# Tuning an antibody Fv against archaeal Alba

Alba is a DNA- and RNA-binding protein from Archaea. The site in question spans two helices and neighboring loops, with a hydrophobic patch bordered by charged side chains.

Target: MPHESAILIGKKPPMNYVLACLTSFHEGAEEVVIKARGRSITTAVDVVEIVRRKFMPSAVVKEIKIGTEEVPLREGTGTKRASSIMIKLGKKSEA

Starting Fv: VH: QVQLVQSGAEVKKPGASVKVSCKASGYFFKVLVIHWVRQAPGQGLEWMGRIIAHNGKTKYAPRLQDRVTMTRDTSTSTVYMELSSLRSEDTAVYYCARLDPFSKAYWGQGTTVTVSS VL: DVVMTQSPLSLPVTLGQPASISCKSSQSLVRSSGNTYLNWFQQRPGQSPRRLIYEVSNRDSGVPDRFSGSGSGTDFTLKISRVEAEDVGVYYCMQDYNAPWTFGQGTRLEIK

Predicted complex (target, then binder):
């Protein structure tokens, strides 16, 4: 299985992630994967909706997966659990 | 509505350079990818390349890559196409265009470049 | 480079009658996703080109429904169901599958 790159949603302004998504499509990607954890999940949905509603009206959400991931603790060793989302955005196919 | 307004006609001698501007308005400039397409008199369309406004990355047609440079200025929402070492066969109308397959296409009005001795 | 071949190169049509333009590519324009990278443009006399169709069959915004595109793989067709006077111009197919993007030679549509 080829390794697929994804846009990891963090604390940057939503437009940074929107631009990264659009740039990926403009460089030839047929699908873009958006991933987020915890509080960034809301931002991921916002980014997808901005792309779809404002910039790529032909784009569709092809897949959504939710889950739980182990995330390294900010301090110390070990992990904590966080809610996660993966959103796959692609071009609408008509015929 | 996206508008693409190009600079005026140019007359050049062989061996010179020309720089055509394309000012975008009516949309967030950084989301645009601007393509350049030229059309020699009585001929079809030739793709020259494109520039991604947000990061300035370019891709050029191999036939032209040694002579073409595309740049942008985000502060003026303007894209530039420069063609060097001009030849008579570079006489054409030069268009900038937004050609995204997932949004409406928009074309500039064209810039006539004439290369003659 | 992908070569795009149009036929006919000249197409006289009676007003109100259908028109059909063929475009063939030198290689398949289909990616593994199933998306097909074929577009149609119209250029009226003295004007900039205008995109009519993207991805084989999708009309661009504002394009009348008398224009339709079809085809698969390497063989594509643009149809105008009822030609109107404003349809006079040159029609180009274009592939955006591989750089450099390439256009067909053009088909000049005229009212006879």
């Amino acid at each position: 299985m080829p390794h697929e790159s994804a846009i990891l949603i963090g604390k940057k302004p939503p437009m940074n992630y929107v631009l990264a998504c659009l740039t990926s499509f403009h460089e030839g990607a047929e699908e873009v994967v958006i991933k987020a954890r915890g509080r960034s999940i809301t931002t991921a949905v916002d980014v997808v909706e901005i792309v779809r509603r404002k910039f790529m009206p032909s784009a569709v959400v092809k897949e959504i997966k939710i889950g739980t991931e182990e995330v390294p603790l900010r301090e110390g060793t070990g992990t904590k659990r966080a809610s996660s989302i993966m959103i796959k955005l692609g071009k609408k196919s008509e015929a | 509505q996206v508008q693409l307004v190009q600079s005026g006609a140019e007359v050049k001698k062989p061996g010179a350079s020309v720089k055509v501007s394309c000012k975008a308005s009516g949309y967030f400039f950084k989301v645009l990818v601007i393509h350049w397409v030229r059309q020699a008199p009585g001929q079809g369309l030739e793709w020259m390349g494109r520039i991604i406004a947000h990061n300035g990355k370019t891709k050029y047609a191999p036939r032209l890559q040694d002579r073409v440079t595309m740049t942008r200025d985000t502060s003026t929402s303007t894209v530039y196409m420069e063609l060097s070492s001009l030849r008579s066969e570079d006489t054409a109308v030069y268009y900038c265009a937004r050609l995204d397959p997932f949004s409406k296409a928009y074309w500039g009005q064209g810039t006539t470049v004439t290369v003659s001795s | 480079d992908v070569v795009m071949t149009q036929s006919p190169l000249s197409l006289p049509v009676t007003l109100g009658q259908p028109a059909s333009i063929s475009c063939k590519s030198s290689q398949s324009l289909v990616r593994s996703s199933g998306n097909t990278y074929l577009n149609w443009f119209q250029q009226r006399p003295g004007q900039s080109p205008r995109r009519l169709i993207y991805e084989v069959s999708n009309r661009d915004s504002g394009v009348p429904d008398r224009f339709s595109g079809s085809g698969s793989g390497t063989d594509f067709t643009l149809k105008i169901s009822r030609v109107e006077a404003e349809d006079v111009g040159v029609y180009y197919c274009m592939q955006d599958y591989n750089a450099p993007w390439t256009f067909g030679q053009g088909t000049r549509l005229e009212i006879k």

H: and L: mark the binder's heavy and light chains, and residues without a prefix belong to Alba. Numbering is sequential along each chain. All structures were computed, and each mutation's effect was inferred from the predicted interface rather than measured.

At the start, the heavy-chain loops covered Met15, Leu19, Leu22, Phe25, His26, Phe55 and Met56, while the first light-chain loop gathered around Glu30.

## 1. H:Tyr27→Met + H:Phe102→Leu

H:Tyr27, in CDR-H1, lay against Phe55 and hydrogen-bonded to the Lys54 backbone. H:Phe102, in CDR-H3, contacted Phe25, His26, Met56 and Lys91. Taken together, the mutations appeared to disfavor predicted binding strongly. No reliable binding geometry emerged, and this trial alone could not divide the cost between the two lost rings.

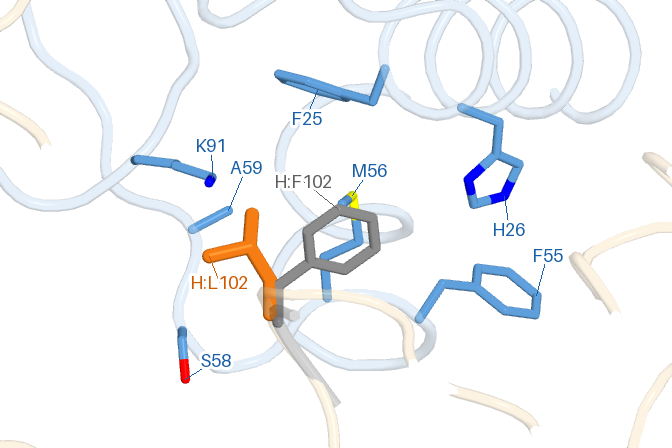
H:Phe102→Leu near Phe25, His26 and Met56, with the old side chain gray, the new one orange and target residues blue. Throughout, dashed lines are the polar contacts of just the one model drawn; the text goes by what most predictions agree on, which may be fewer bonds.

## 2. L:Ser33→Asn

L:Ser33, in CDR-L1, touched Glu30 and hydrogen-bonded to it. The substitution sharply reduced predicted affinity, and the Fv's placement became uncertain. Asparagine may have failed to reproduce serine's hydrogen bond while offering no positive charge in compensation.

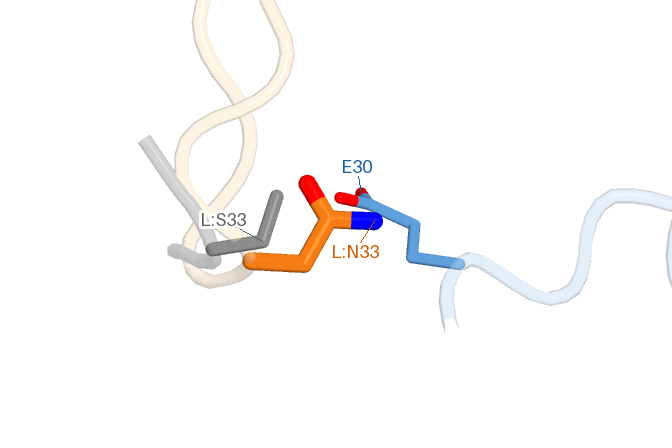
L:Ser33→Asn beside Glu30, overlaid on the earlier design's pose.

## 3. H:Phe102→Leu

Besides its ring contacts, H:Phe102 made a backbone hydrogen bond to Ser58. This variant's modelled affinity probably sank below that of the starting design. Leucine touched only Met56 and Ser58, and H:His54 lost its hydrogen bond to Thr23. A broad ring seemed better able to span the space between His26 and Met56.

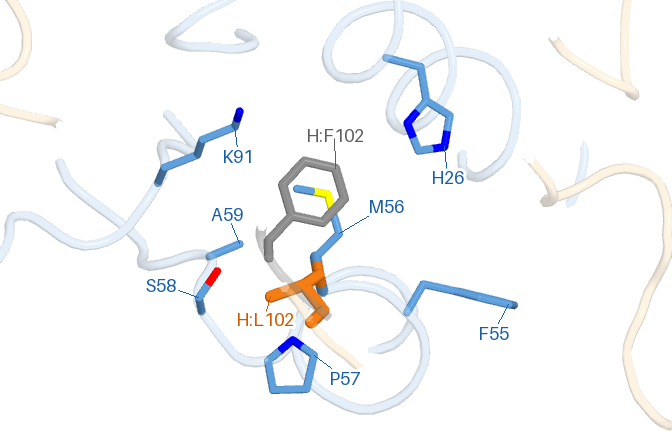
H:Phe102→Leu among His26, Met56, Ser58 and Lys91.

## 4. H:His54→Phe + L:Ser33→Asn

H:His54, in CDR-H2, rested on Leu19 and Thr23 and hydrogen-bonded to the latter, while L:Ser33 held Glu30. The variant showed greatly reduced predicted binding and had no dependable pose. L:Ser33→Asn had done the same alone, so this said little about the phenylalanine.

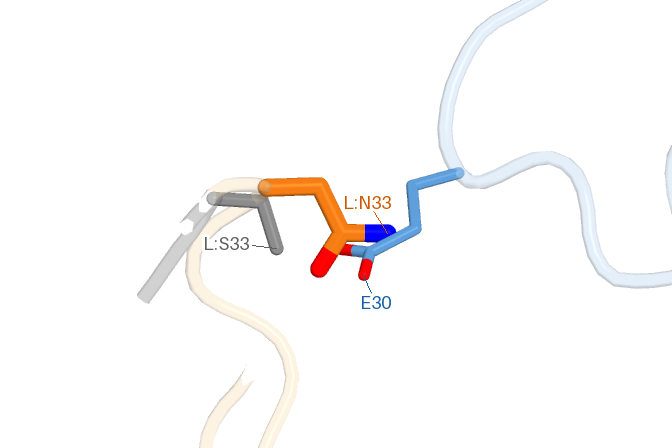
L:Ser33→Asn and Glu30, superimposed on the earlier design's pose.

## 5. H:Ser103→Tyr

H:Ser103, in CDR-H3, only grazed Phe55 and Pro57. Taken on its own, the mutation appeared to disfavor modelled binding. The complex was too uncertain to assign new contacts, though a bulky ring might have crowded the loop.

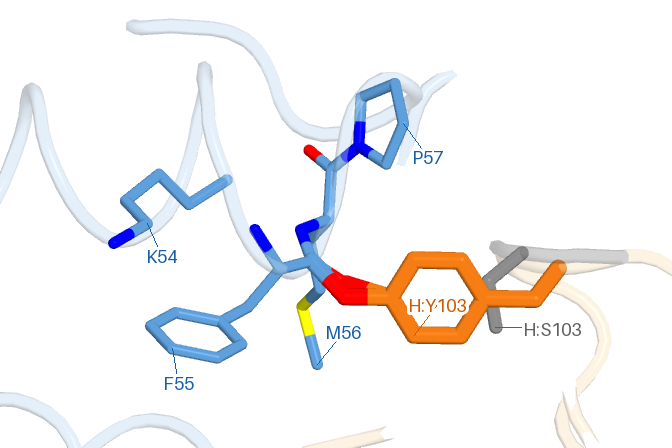
H:Ser103→Tyr near Phe55 and Pro57.

## 6. H:Tyr27→Met + H:Phe28→Leu

H:Tyr27 engaged Lys54 and Phe55, and its neighbor H:Phe28 leaned on Met15. The substitutions were roughly neutral for predicted affinity and were not kept. Methionine made no lasting contact, while leucine settled against Phe55, perhaps replacing some of the packing that tyrosine had supplied.

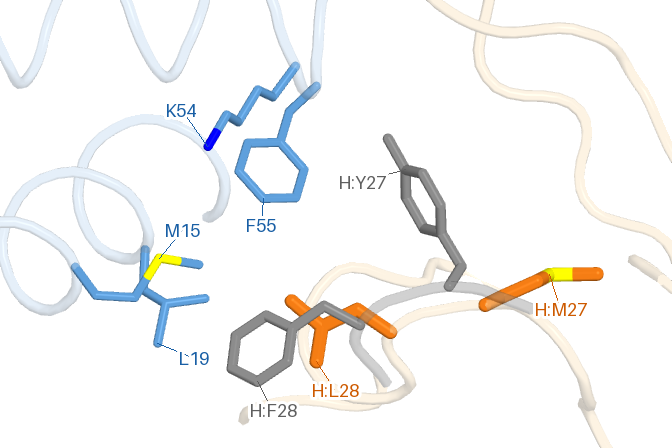
H:Tyr27→Met and H:Phe28→Leu with Met15, Leu19, Lys54 and Phe55.

## 7. H:His54→Phe + H:Phe102→Trp

H:His54 sat over Leu19 and Thr23, and H:Phe102 lay among Phe25, His26, Met56 and Lys91. The variant's computed affinity probably rose above that of the start, making it the best design so far.

H:Phe54 contacted Leu19, and H:Trp102 contacted His26 and Met56. Elsewhere, H:Ile52 reached Thr23 and L:Tyr37 hydrogen-bonded to Lys91, while H:Tyr27 lost its bond to Lys54. A less polar ring on leucine and a larger ring in CDR-H3 could both bury more hydrophobic surface, but neither contribution was isolated.

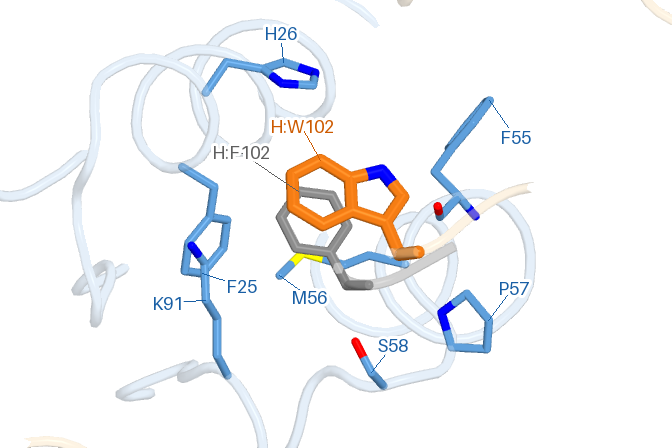
H:Phe102→Trp among Phe25, His26 and Met56.

## 8. H:Lys30→Leu

H:Lys30, in CDR-H1, lay against Leu19. The variant showed improved predicted binding, and the mutation was carried forward. Leucine kept the same partner, plausibly covering it without bringing a charge near the hydrophobic patch. His26 gained a hydrogen bond from the H:Val31 backbone and packed against H:Ile52 in place of H:Asp100. H:Asn55 also bonded to Glu27, suggesting a wider resettling of the loops.

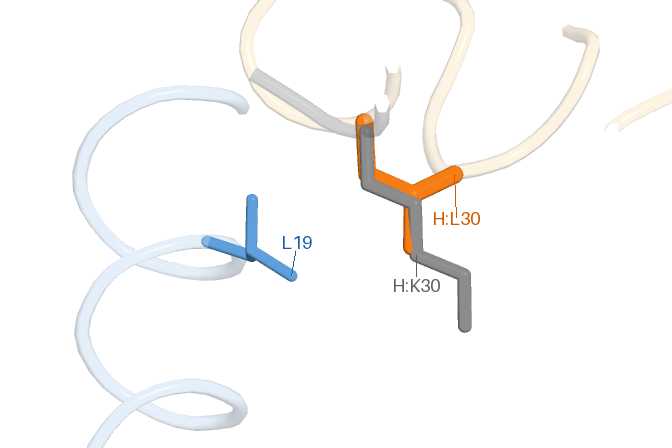
H:Lys30→Leu beside Leu19.

## 9. L:Arg31→Lys

L:Arg31, in CDR-L1, rested against Glu30. By itself, the mutation appeared binding-neutral in the prediction, so arginine stayed. Lysine made the same contact, suggesting that either long, positive side chain suited this acidic spot.

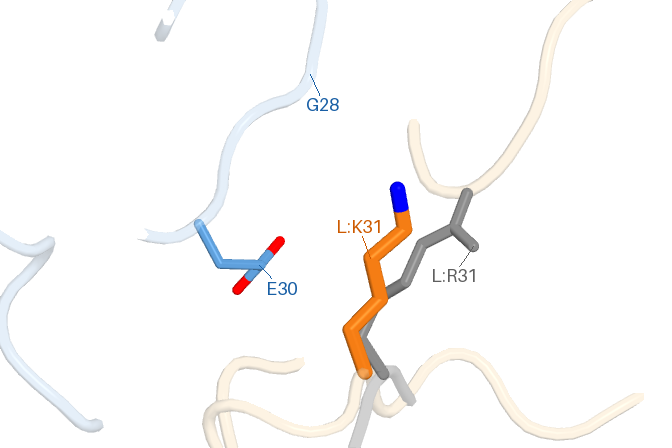
L:Arg31→Lys near Gly28 and Glu30.

## 10. H:Trp102→Val

In the best design so far, H:Trp102 contacted Phe25, His26 and Met56. The substitution greatly reduced predicted affinity. Valine merely brushed Phe55. As with leucine earlier, a smaller aliphatic side chain apparently could not cover the surface reached by an aromatic ring.

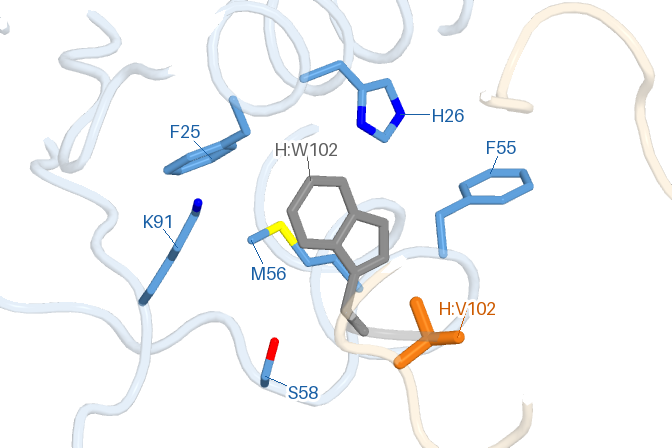
H:Trp102→Val with Phe25, His26, Phe55 and Met56.

## 11. H:Val33→Asn + L:Ser33→Lys + L:Ala99→Leu

H:Val33, in CDR-H1, touched His26, and L:Ser33 hydrogen-bonded to Glu30. L:Ala99, in CDR-L3, had no consistent partner on Alba. The variant's predicted affinity probably rose above the best design so far, and all three mutations were kept.

H:Asn33 still touched His26, and L:Leu99 remained without a steady contact. L:Lys33 lay along Glu30 and Glu31, forming a salt bridge with the latter, while L:Asn35 moved its hydrogen bond from Glu30 to the Lys92 backbone. Lysine offers reach and charge that asparagine lacked at this position, which makes the salt bridge a plausible explanation, although the credit belonged to the set.

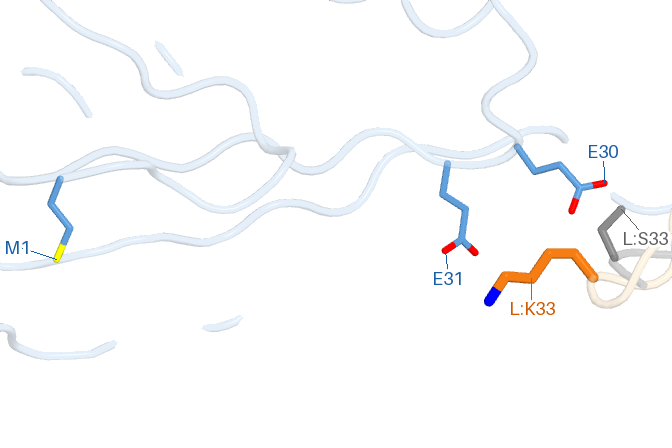
L:Ser33→Lys near Met1, Glu30 and Glu31.

## 12. H:Tyr27→Ile

By now H:Tyr27 contacted only Phe55. The variant showed essentially unchanged predicted binding and was set aside. Isoleucine made no persistent contact, implying that tyrosine's remaining packing contributed little.

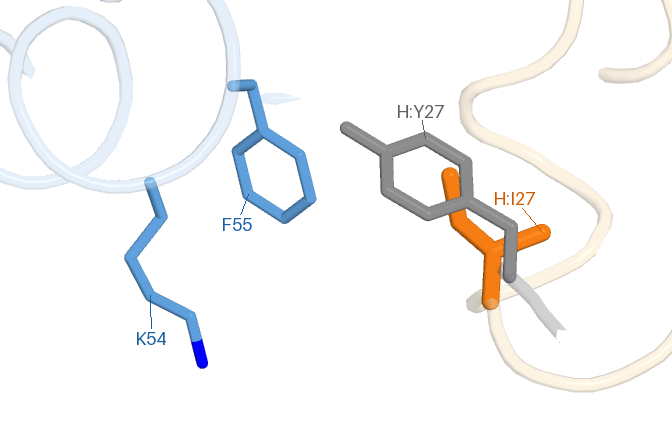
H:Tyr27→Ile near Lys54 and Phe55.

## 13. H:Ile52→Phe + H:Trp102→Phe + H:Ser103→Gly

H:Ile52, in CDR-H2, lay against His26 and Glu27. H:Trp102 covered Phe25, His26 and Met56, while H:Ser103 had no regular contact. Together, the mutations appeared to disfavor modelled binding strongly, leaving no trustworthy pose. Crowding in CDR-H2, the smaller CDR-H3 ring and glycine's flexibility were all possible causes.

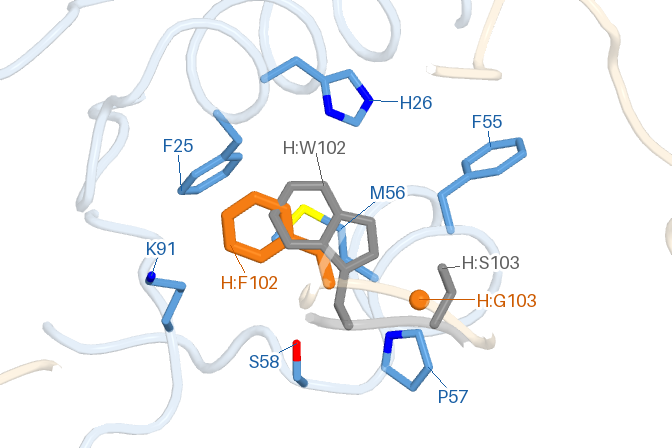
H:Trp102→Phe and H:Ser103→Gly near Phe25, His26, Met56 and Pro57.

## 14. H:Phe28→Trp + H:Asp100→Thr

H:Phe28 covered Met15 and Leu19, and H:Asp100, in CDR-H3, skimmed His26. The substitutions reduced predicted affinity. Both new residues kept those contacts, and H:Phe54 even gained one with Thr23, so the contacts did not explain the decline.

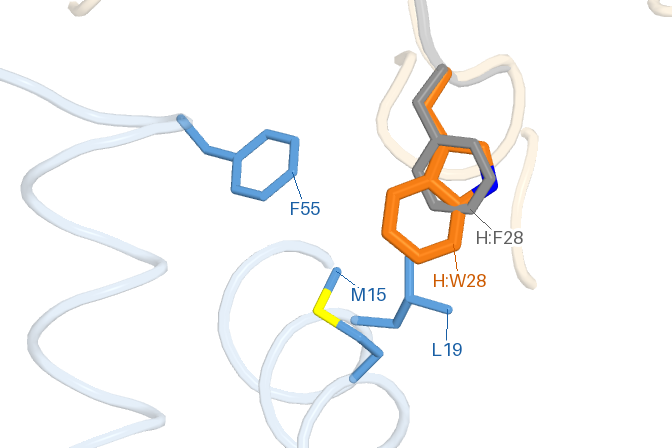
H:Phe28→Trp with Met15, Leu19 and Phe55.

## 15. L:Glu55→Ala + L:Ser57→Asn

These CDR-L2 residues made glancing contact with Lys92 and Glu94, respectively. The variant's computed affinity probably stayed level with the best design so far, and neither mutation was adopted. Alanine had no stable contact, asparagine grazed Ala95, and L:Asn35 switched its hydrogen bond back from Lys92 to Glu30. This edge of the interface seemed to matter little.

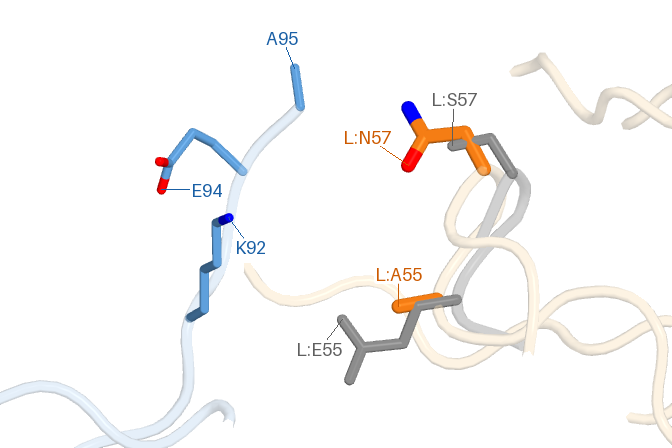
L:Glu55→Ala and L:Ser57→Asn near Lys92, Glu94 and Ala95.

## 16. H:Asn33→Leu

H:Asn33 sat against His26. The variant showed reduced predicted binding. Leucine also touched His26, so the contacts gave no clear reason. Since valine and asparagine had both been accommodated, its extra bulk may have fitted poorly.

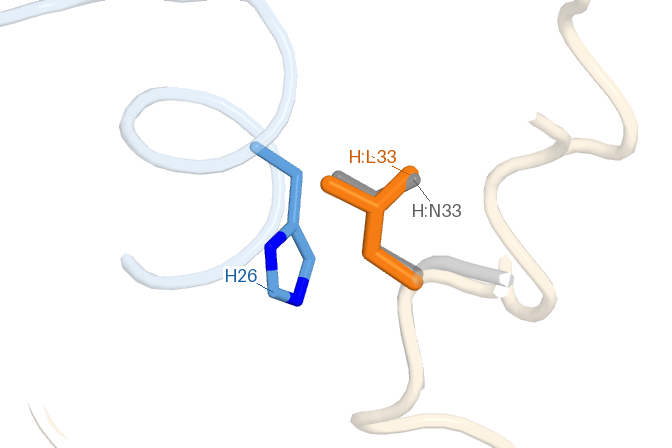
H:Asn33→Leu beside His26.

## 17. H:Phe28→Ile

H:Phe28 lay across Met15 and Leu19. Taken alone, the mutation appeared neutral for predicted binding, and phenylalanine stayed. Isoleucine contacted Phe55 instead, as leucine had in trial 6, apparently trading one part of the hydrophobic patch for another.

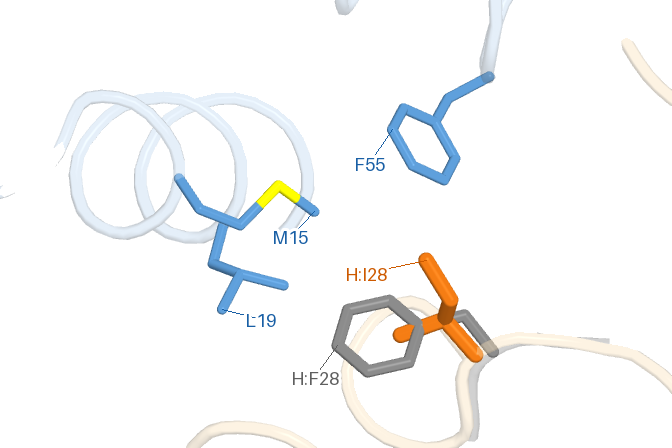
H:Phe28→Ile with Met15, Leu19 and Phe55.

## 18. H:Val31→Ile

H:Val31, in CDR-H1, nestled against Leu22 and Phe55, with its backbone hydrogen-bonded to His26. The substitution was about neutral for modelled affinity and was not retained. Isoleucine preserved these interactions, and its extra carbon seemed to add nothing useful.

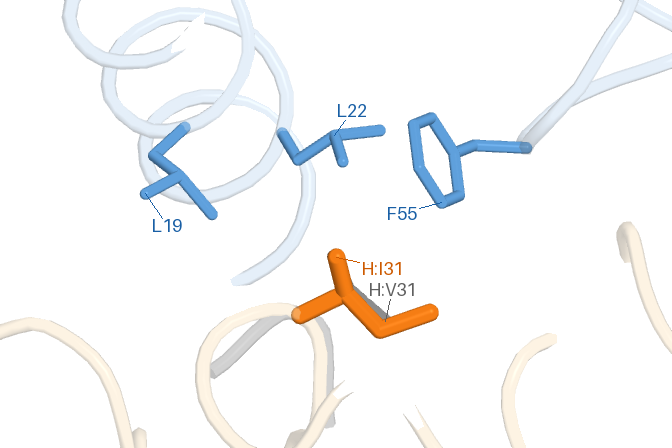
H:Val31→Ile among Leu19, Leu22 and Phe55.

## The final design and what Alba wants

The best design overall came from trial 11 and was predicted to bind far better than the start. It carried H:Lys30→Leu + H:Val33→Asn + H:His54→Phe + H:Phe102→Trp + L:Ser33→Lys + L:Ala99→Leu, and its interface was modelled with confidence.

Final Fv: VH: QVQLVQSGAEVKKPGASVKVSCKASGYFFLVLNIHWVRQAPGQGLEWMGRIIAFNGKTKYAPRLQDRVTMTRDTSTSTVYMELSSLRSEDTAVYYCARLDPWSKAYWGQGTTVTVSS VL: DVVMTQSPLSLPVTLGQPASISCKSSQSLVRSKGNTYLNWFQQRPGQSPRRLIYEVSNRDSGVPDRFSGSGSGTDFTLKISRVEAEDVGVYYCMQDYNLPWTFGQGTRLEIK

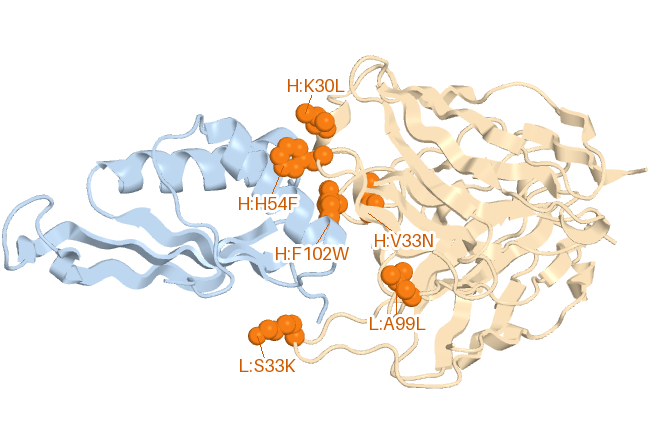
The final complex, with Alba pale blue, the Fv pale orange and side chains that differ from the start as orange spheres.

The predictions favor a large aromatic residue at H:102 against Phe25, His26 and Met56. They also favor hydrophobic cover for Leu19, most clearly leucine at H:30, accompanied in the best design by phenylalanine at H:54. Valine or isoleucine at H:31 suits Leu22 and Phe55, while H:27 and H:28 tolerate some aliphatic replacements.

Along the polar border, the favored arrangement has a compact residue at H:33 beside His26, with H:Asn55 and H:Lys57 engaging Glu27. Positive side chains at L:31 and L:33 face the Glu30 and Glu31 pair, and L:Tyr37 hydrogen-bonds to Glu30.

The predictions argue against leucine or valine at H:102, tyrosine at H:103, leucine at H:33 and asparagine at L:33. Added hydrophobic bulk is therefore no general recipe: the favored binder puts nonpolar side chains where they fit the helical patch and meets the acidic rim with positive charge.